# Fitting an antibody Fv to Psb28

A lone tryptophan sits among phenylalanines on a helical stretch of Psb28, the photosystem II reaction center protein from Ochrophyta that was the target here. That stretch and a nearby polar loop lay at the site addressed by an antibody Fv.

Target sequence: MVIQIQLIEGKKETTIPLIKLTKSKNKQTGTATFVFIKPKTLMEKFSLKSITGVHLLWNNKKIVTNEVDLLFSEGQPFLVRALFIFKNPKEWFEFFSFMNAYSKETGFLISFHLINQEN

Starting Fv: VH: EVQLVESGGGVVQPGGSLRLSCAASGFTISDYLMHWVRQAPGKGLEWVSVIAGDEDETYYADSVKGRFSISRDDSKNSLYLQMNSLRTEDTALYYCAKQEYGFDESSGRFIWAIDVWGQGTTVTVSS VL: QSVLTQPPSASGTPGQRVTISCSGSSSNIGYNLINWYQQLPGTAPKLLIYSDDQRPSGVPDRFSGSKSGTSASLAISGLQSEDEADYYCAAQDSNLRDVFGGGTKLTVL

This is the structural model for those sequences.
């Protein structure tokens, strides 16, 4: 329906994630790691049990990962890390389709802020 | 240097068979999506087939499905197109093509496109 | 239907700006990355624009791509005689099948 990311089902997350991509040696498989620093939907008074995964939504399609870690500082959630695993080129195709749509919708250039944020 | 060199084209009669080869150099063929694309004389580009993934996933244009078979030999770094039951409308220049998919650091955008083409090999099917 | 429609021809004079359209549907153009290929006479195609609007290294900035709704567009500013070529838009579906437009022959007058 719309182009968005959800950390809590039904709630649009407006915090732009840091994204790191990896590819395997054969370049057919890989991962995307999304890092949300103080994501806005988690800074609301929602229960952390409402997080059931990270959803990438676009054009009546979705990609979901349940590989999600929450990191806390001083007893408060401050970082969400999500791992997306792509097993084949068709899964890469869907992910690139989402990223293209998301970048255009948000006005955010992925390469400027997302790829160079490696630790 | 990245290169694709097609061979195996020729003249055959309708109903005949032909096997095209494409030797790749400068990259490992199994790391990429590999395509055959054809161009009939005076006509536009027509996608024929793709092979992808470690499991050799294959897809075909409807016009060739059941007659053409794409394959890959990783030990020879080569792509093949087996063409059976050839028809006059299969007459074309056949290109081998490499598809990049990944992140382009210079633009900061994802790439999902054929980035390298061979020079093609001609197939003529004449009755 | 997964059909990309281009005008069969376009023309311009040196120094002009010309635009080549590529029309489709929301299911092919709206959802997918659009690429453009240039084919000079007697040569193999080469990638001109990828991901709707990005230029590969070595492609002059007078070539630009755009996409809106069910339509994509290639623009060539400062037209030169060497730009005389065939131009193809292309998309790929979720089964990794490519679709090419019918091609546009650009004539530089």
């Amino acid at each position: 329906m719309v182009i968005q990311i959800q950390l809590i089902e039904g709630k649009k997350e407006t915090t732009i994630p840091l994204i790191k991509l990896t590819k395997s040696k054969n370049k057919q498989t890989g991962t995307a790691t999304f890092v949300f620093i103080k994501p806005k939907t988690l800074m609301e008074k929602f229960s952390l049990k409402s997080i059931t995964g990270v959803h990438l939504l676009w054009n009546n399609k979705k990609i979901v990962t349940n590989e999600v870690d929450l990191l806390f500082s001083e007893g408060q959630p401050f970082l969400v890390r999500a791992l997306f695993i792509f097993k084949n080129p068709k899964e890469w195709f869907e992910f690139f389709s989402f990223m293209n749509a998301y970048s255009k919708e948000t006005g955010f250039l992925i390469s400027f802020h997302l790829i160079n944020q490696e630790n | 240097e990245v290169q694709l060199v097609e061979s195996g084209g020729g003249v055959v009669q309708p109903g005949g068979s032909l096997r095209l080869s494409c030797a790749a150099s400068g990259f490992t063929i199994s790391d990429y999506l590999m395509h055959w694309v054809r161009q009939a004389p005076g006509k536009g580009l027509e996608w024929v087939s793709v092979i992808a993934g470690d499991e050799d996933e294959t897809y075909y244009a409807d016009s060739v499905k059941g007659r053409f078979s794409i394959s890959r030999d990783d030990s020879k770094n080569s792509l093949y197109l087996q063409m059976n039951s050839l028809r006059t409308e299969d007459t074309a220049l056949y290109y081998c093509a490499k598809q990049e998919y990944g992140f382009d650091e210079s633009s900061g955008r994802f790439i999902w496109a054929i980035d390298v083409w061979g020079q093609g090999t001609t197939v003529t099917v004449s009755s | 239907q997964s059909v990309l429609t281009q005008p069969p021809s376009a023309s311009g004079t040196p120094g002009q700006r010309v635009t080549i359209s590529c029309s489709g549907s929301s299911s092919n153009i709206g959802y997918n990355l659009i690429n453009w290929y240039q084919q000079l006479p007697g040569t193999a195609p080469k990638l001109l624009i990828y991901s709707d609007d990005q230029r590969p290294s070595g492609v002059p900035d007078r070539f630009s791509g755009s996409k809106s709704g069910t339509s994509a567009s290639l623009a060539i500013s400062g037209l030169q005689s060497e730009d005389e070529a065939d131009y193809y838009c292309a998309a790929q579906d979720s089964n990794l099948r490519d679709v090419f437009g019918g091609g546009t022959k650009l004539t530089v007058l």

Nothing was measured in the lab: all structures and outcomes were computed. Each round mutated the best design so far, called the working design. Binder residues carry VH or VL and are numbered sequentially along each chain; residues without a chain label belong to the target.

## Round 1: VH D31N

VH D31N seemed, in the prediction, to diminish affinity. This CDR-H1 aspartate had only grazed the target loop from K25 to Q28, and the variant could not be placed confidently. Asparagine keeps the shape but drops the charge, so attraction to K25 and K27 may have mattered.

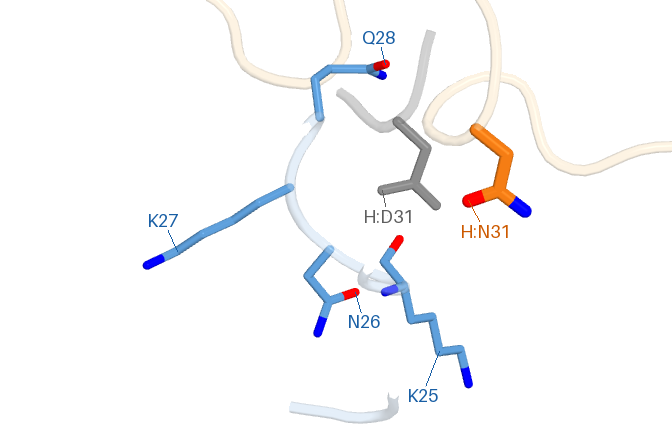
VH D31N beside target K25, N26, K27 and Q28, with the old side chain gray, the new one orange and target residues blue. Only one of the repeated predictions is pictured each time, with dashes for its possible hydrogen bonds; the description keeps to bonds found in a majority of the models.

## Round 2: VH F110Y, VL Y31Q

Binding-wise, the VH F110Y/VL Y31Q variant was predicted to be impaired. VH F110, in CDR-H3, had rested against L21, F96 and M99, while VL Y31 touched N59 and hydrogen-bonded to S97 through backbone. No reliable pose emerged. A hydroxyl may suit that greasy patch poorly, but either mutation could have been responsible.

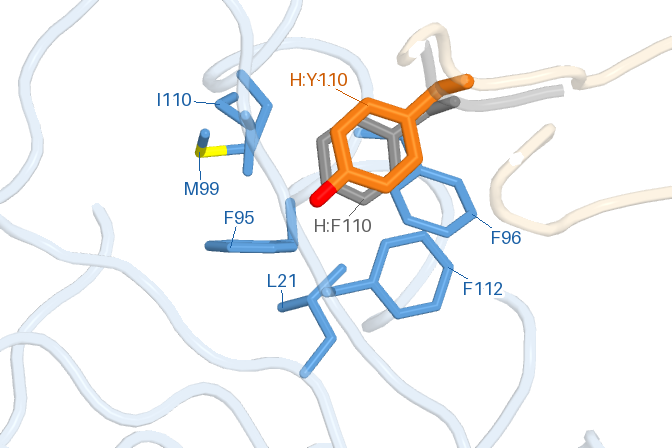
VH F110Y with target L21, F95, F96, M99, I110 and F112.

## Round 3: VH Y32E, VL N95I

With VH Y32E/VL N95I, predicted binding went down. VH Y32 had hydrogen-bonded to K27, and VL N95, in CDR-L3, to K90. Isoleucine's side chain cannot hydrogen-bond, and glutamate, though attractive to lysine, has a shorter reach than tyrosine. These explanations stayed tentative because the variant's placement was uncertain.

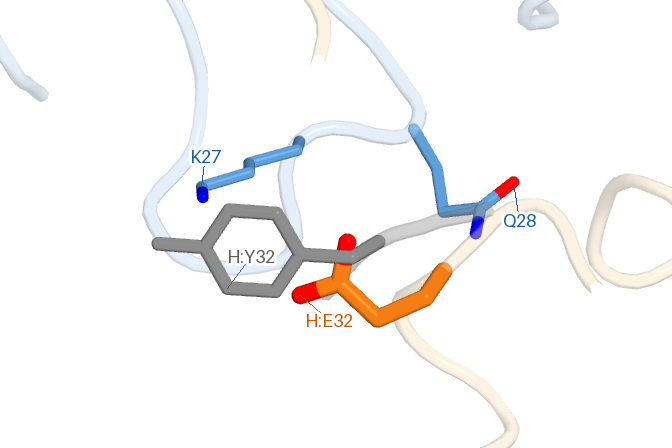
VH Y32E near target K27 and Q28.

## Round 4: VH A52Y/Q99M, VL Y31I

In the VH A52Y/Q99M plus VL Y31I variant, the modelled bond with the target was about as strong as in the working design. VH Y52, in CDR-H2, leaned on P89, which alanine had scarcely reached. VH position 99 made no steady contact either way. VL I31 still touched N59 but lost the S97 hydrogen bond, and the salt bridge from VL D52 to K104 disappeared. Gains and losses may have cancelled, and none of these mutations was kept.

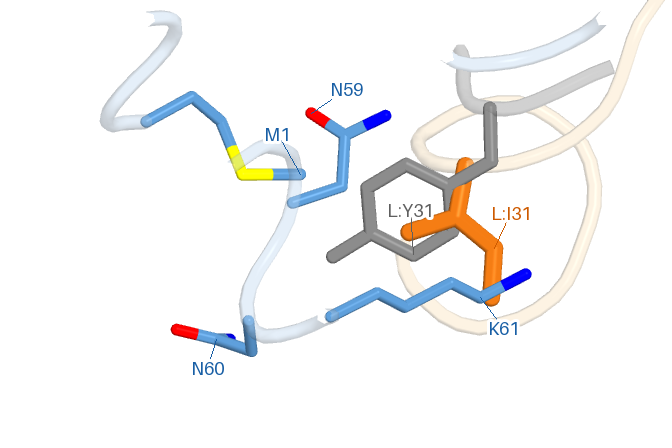
VL Y31I with target M1, N59, N60 and K61.

## Round 5: VH L33S, VL Q92D/L96T

VH L33S with VL Q92D/L96T yielded a looser predicted binder, with no dependable pose. Both leucines had lain against P89, VL L96 also against K90, while VL Q92 brushed F93. Smaller polar residues probably covered the proline less well, and the new charge beside F93 may have added a cost.

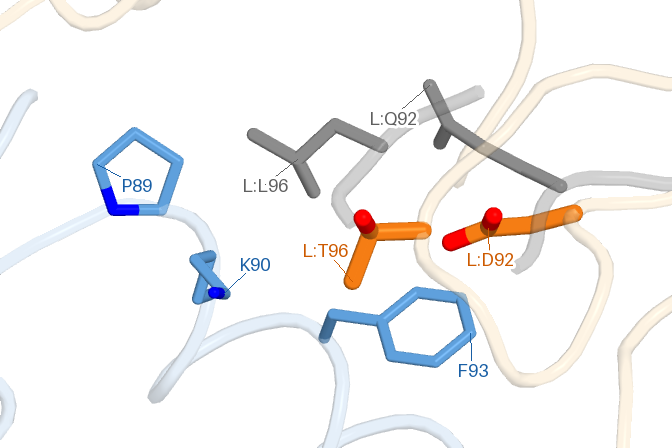
VL L96T and Q92D, with the variant laid onto the earlier design's pose, beside target P89, K90 and F93.

## Round 6: VH A52Y/R109F, VL L33I

VH A52Y/R109F with VL L33I seemed to enhance predicted affinity, and all three entered the working design. VH R109 had hydrogen-bonded to N100 but held a positive charge near K104. Phenylalanine packed against both, plausibly relieving repulsion. VH Y52 covered P89 and K90, and VL position 33 shifted its contact from N100 to S97. Elsewhere, VH E57 formed a salt bridge with K90 and VL S51 a backbone hydrogen bond with K104. No single mutation could be credited.

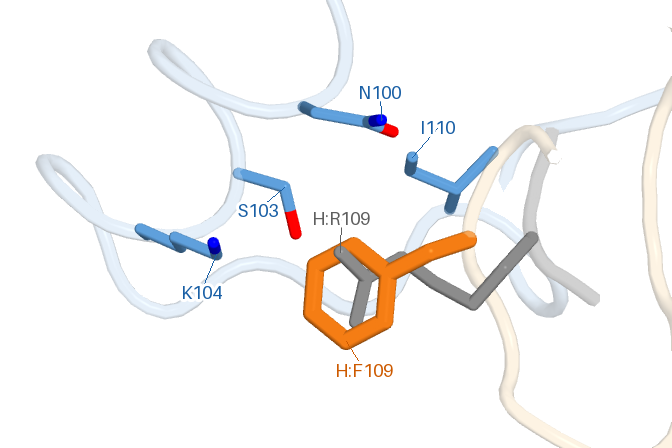
VH R109F with target N100, S103, K104 and I110.

## Round 7: VH Y52R/Y101H, VL I33V

Predicted binding of the VH Y52R/Y101H plus VL I33V variant was severely impaired, and its pose was unresolved. Arginine put a positive charge where VH Y52 had met P89 and K90. Histidine replaced a CDR-H3 tyrosine that hydrogen-bonded to K23 and K27 and touched W92 and F96, while valine shortened the side chain facing S97. Repulsion from K90 was one possible cause.

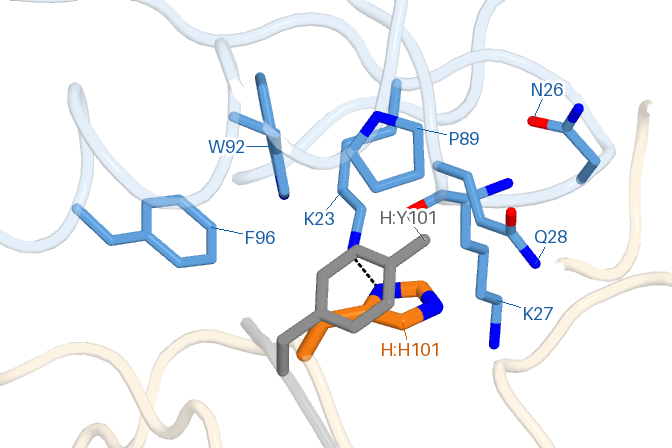
VH Y101H with target K23, N26, K27, Q28, P89, W92 and F96.

## Round 8: VH L33V

When VH L33V was made alone, computed binding went down and no convincing pose remained. The leucine had contacted P89. Valine is also hydrophobic, but shorter and branched nearer the backbone, so reach and shape probably mattered here.

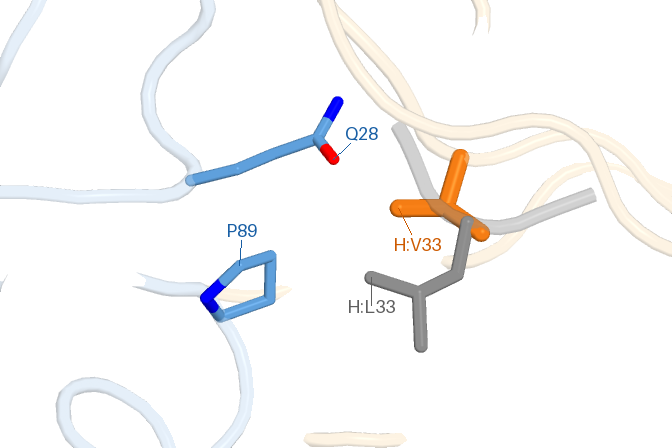
VH L33V beside target Q28 and P89.

## Round 9: VH Y52I, VL D53G

In the VH Y52I/VL D53G variant, the predicted bond was far weaker than in the working design. The mutations removed a flat ring from P89 and K90, and a CDR-L2 carboxylate that had paired with K104. Either loss could have explained the result, and the new arrangement was too uncertain to read.

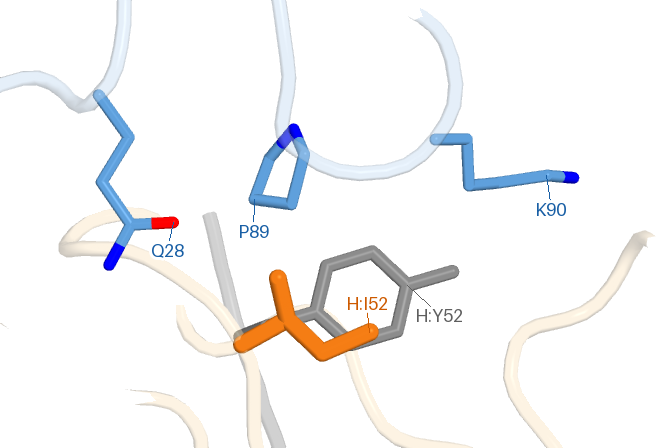
VH Y52I with target Q28, P89 and K90.

## Round 10: VL Y31I

VL Y31I, applied alone, yielded a tighter predicted binder and was carried forward. The CDR-L1 tyrosine had pressed on M1 and N59, whereas isoleucine only skimmed N59 and K61. Reduced contact did not explain the gain, although the bulky ring may have fitted awkwardly at this edge.

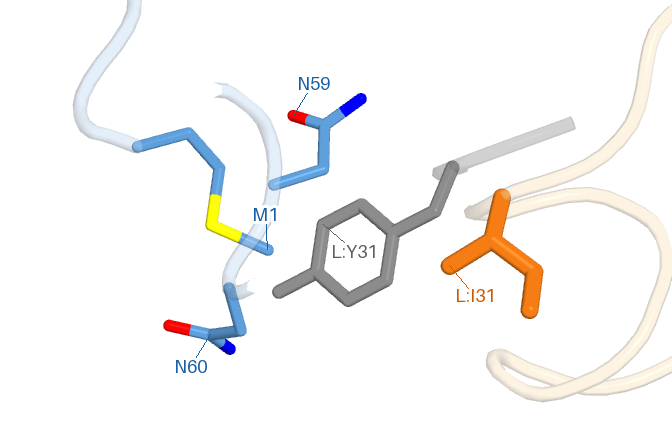
VL Y31I near target M1, N59 and N60.

## Round 11: VH Y52S/Y101R

VH Y52S/Y101R seemed to diminish predicted affinity sharply, leaving no trustworthy pose. Serine offered little surface to P89 and K90. Arginine brought positive charge toward K23 and K27, where VH Y101 had made hydrogen bonds. Lost packing and repulsion were both plausible.

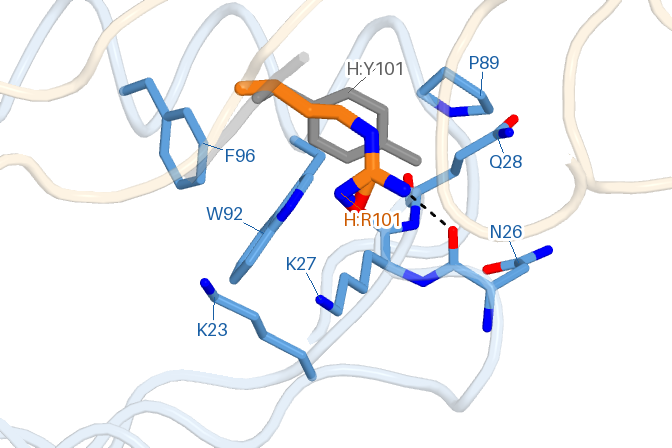
VH Y101R with target K23, N26, K27, Q28, P89, W92 and F96.

## Round 12: VH Y101G, VL D98Y

Binding-wise, the VH Y101G/VL D98Y variant was predicted to be improved, and it became the working design. Glycine gave up the tyrosine's contacts with K23, K27 and W92, and scarcely reached F96. VL position 98 had no steady target contact before or after. VH L33 gained contact with Q28 and VL S94 a backbone hydrogen bond to K90, while VH D31, VH Y32 and VH Y59 lost hydrogen bonds.

Glycine may have let CDR-H3 settle differently, or VL Y98 may have acted indirectly. Either way, VH Y101 was dispensable here despite its many contacts.

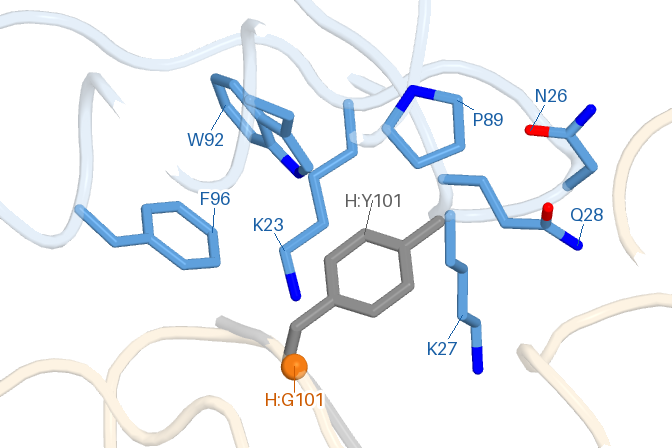
VH Y101G with target K23, N26, K27, Q28, P89, W92 and F96.

## Round 13: VH F109R, VL I33L

With VH F109R/VL I33L, which restored two starting residues, predicted binding went down steeply. Arginine abandoned the packing on N100 and K104 and only brushed S103. Leucine touched N100 instead of F93 and S97. VH F110 also lost its backbone hydrogen bond to N100, and VH W112 its contact with P89. The reversal supported this pair from round 6 without separating its members.

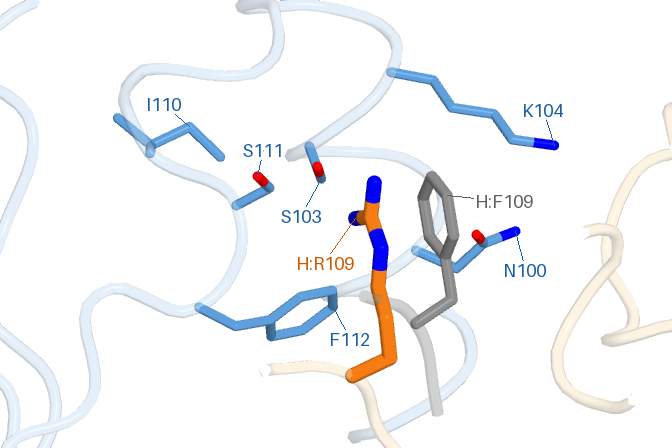
VH F109R with target N100, S103, K104, I110, S111 and F112.

## Round 14: VH F109L, VL I33V

In the VH F109L/VL I33V variant, the computed bond was much weaker than in the working design, with no well-defined pose. Both residues stayed hydrophobic but shrank, one facing N100 and K104, the other F93 and S97. Avoiding positive charge was apparently insufficient, and size or shape probably counted at one or both positions.

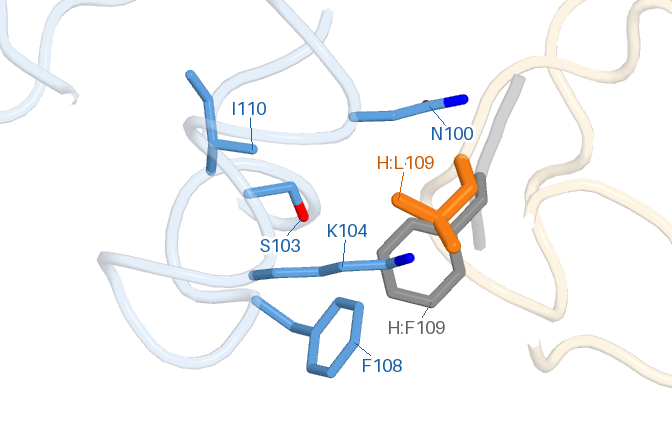
VH F109L with target N100, S103, K104, F108 and I110.

## Round 15: VH L33E/G102N

VH L33E/G102N yielded a looser predicted binder. Glutamate kept the leucine's P89 contact and formed a salt bridge with K27, but no longer packed on Q28. Asparagine, like the glycine before it, only grazed F96, and also brushed K23. VH S30 and VH G53 lost their backbone hydrogen bonds to Q28, which may have outweighed the new charge pair.

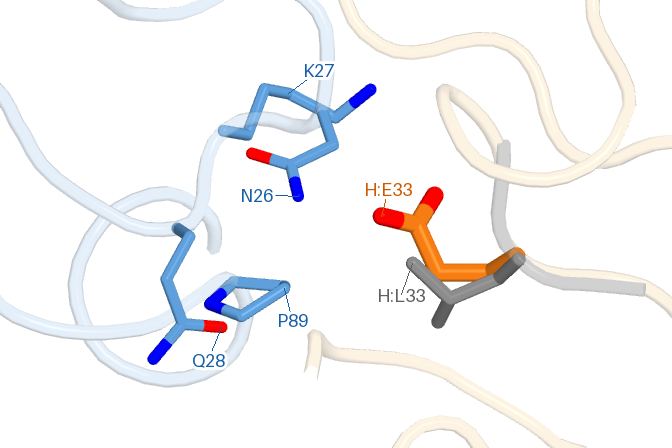
VH L33E with target N26, K27, Q28 and P89.

## The resulting design

The best design overall came from round 12 and carried VH A52Y/Y101G/R109F and VL Y31I/L33I/D98Y. Its predicted binding was far better than the starting Fv's, though its modelled interface was only moderately confident.

Final sequence: VH: EVQLVESGGGVVQPGGSLRLSCAASGFTISDYLMHWVRQAPGKGLEWVSVIYGDEDETYYADSVKGRFSISRDDSKNSLYLQMNSLRTEDTALYYCAKQEGGFDESSGFFIWAIDVWGQGTTVTVSS VL: QSVLTQPPSASGTPGQRVTISCSGSSSNIGINIINWYQQLPGTAPKLLIYSDDQRPSGVPDRFSGSKSGTSASLAISGLQSEDEADYYCAAQDSNLRYVFGGGTKLTVL

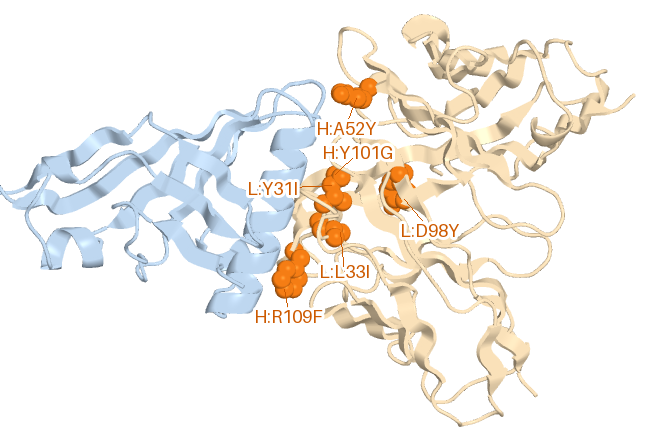
The final complex, with the target pale blue, the binder pale orange and side chains that differ from the start as orange spheres.

## What the target wants

The predictions favored large nonpolar side chains over the helical surface. VH F110 lay on L21, F96, M99 and I110, VH W112 on P89, F93 and F96, and VH F103 on I110, S111 and L114, although the last two binder residues were never varied. VH L33, VH Y52 and VL L96 surrounded P89. VH F109 against N100 and K104 was favored together with VL I33 against F93 and S97.

Around that core, the modelled interface paired acids with lysines: VL D52 and VL D53 with K104, and VH D31 near K27. It held the target loop through backbone hydrogen bonds from VH S30 and VH G53 to Q28, and a hydrogen bond from VH D54 to N26. Isoleucine was preferred to tyrosine at VL 31, and glycine at VH 101 was favored alongside VL Y98.

The predictions argued against placing arginine near the target's lysines, shortening the residues around P89, or making the nonpolar contacts polar. Most of those lessons came from combined mutations, so they are less certain than the single-mutation preferences for VH D31, VH L33 and VL I31.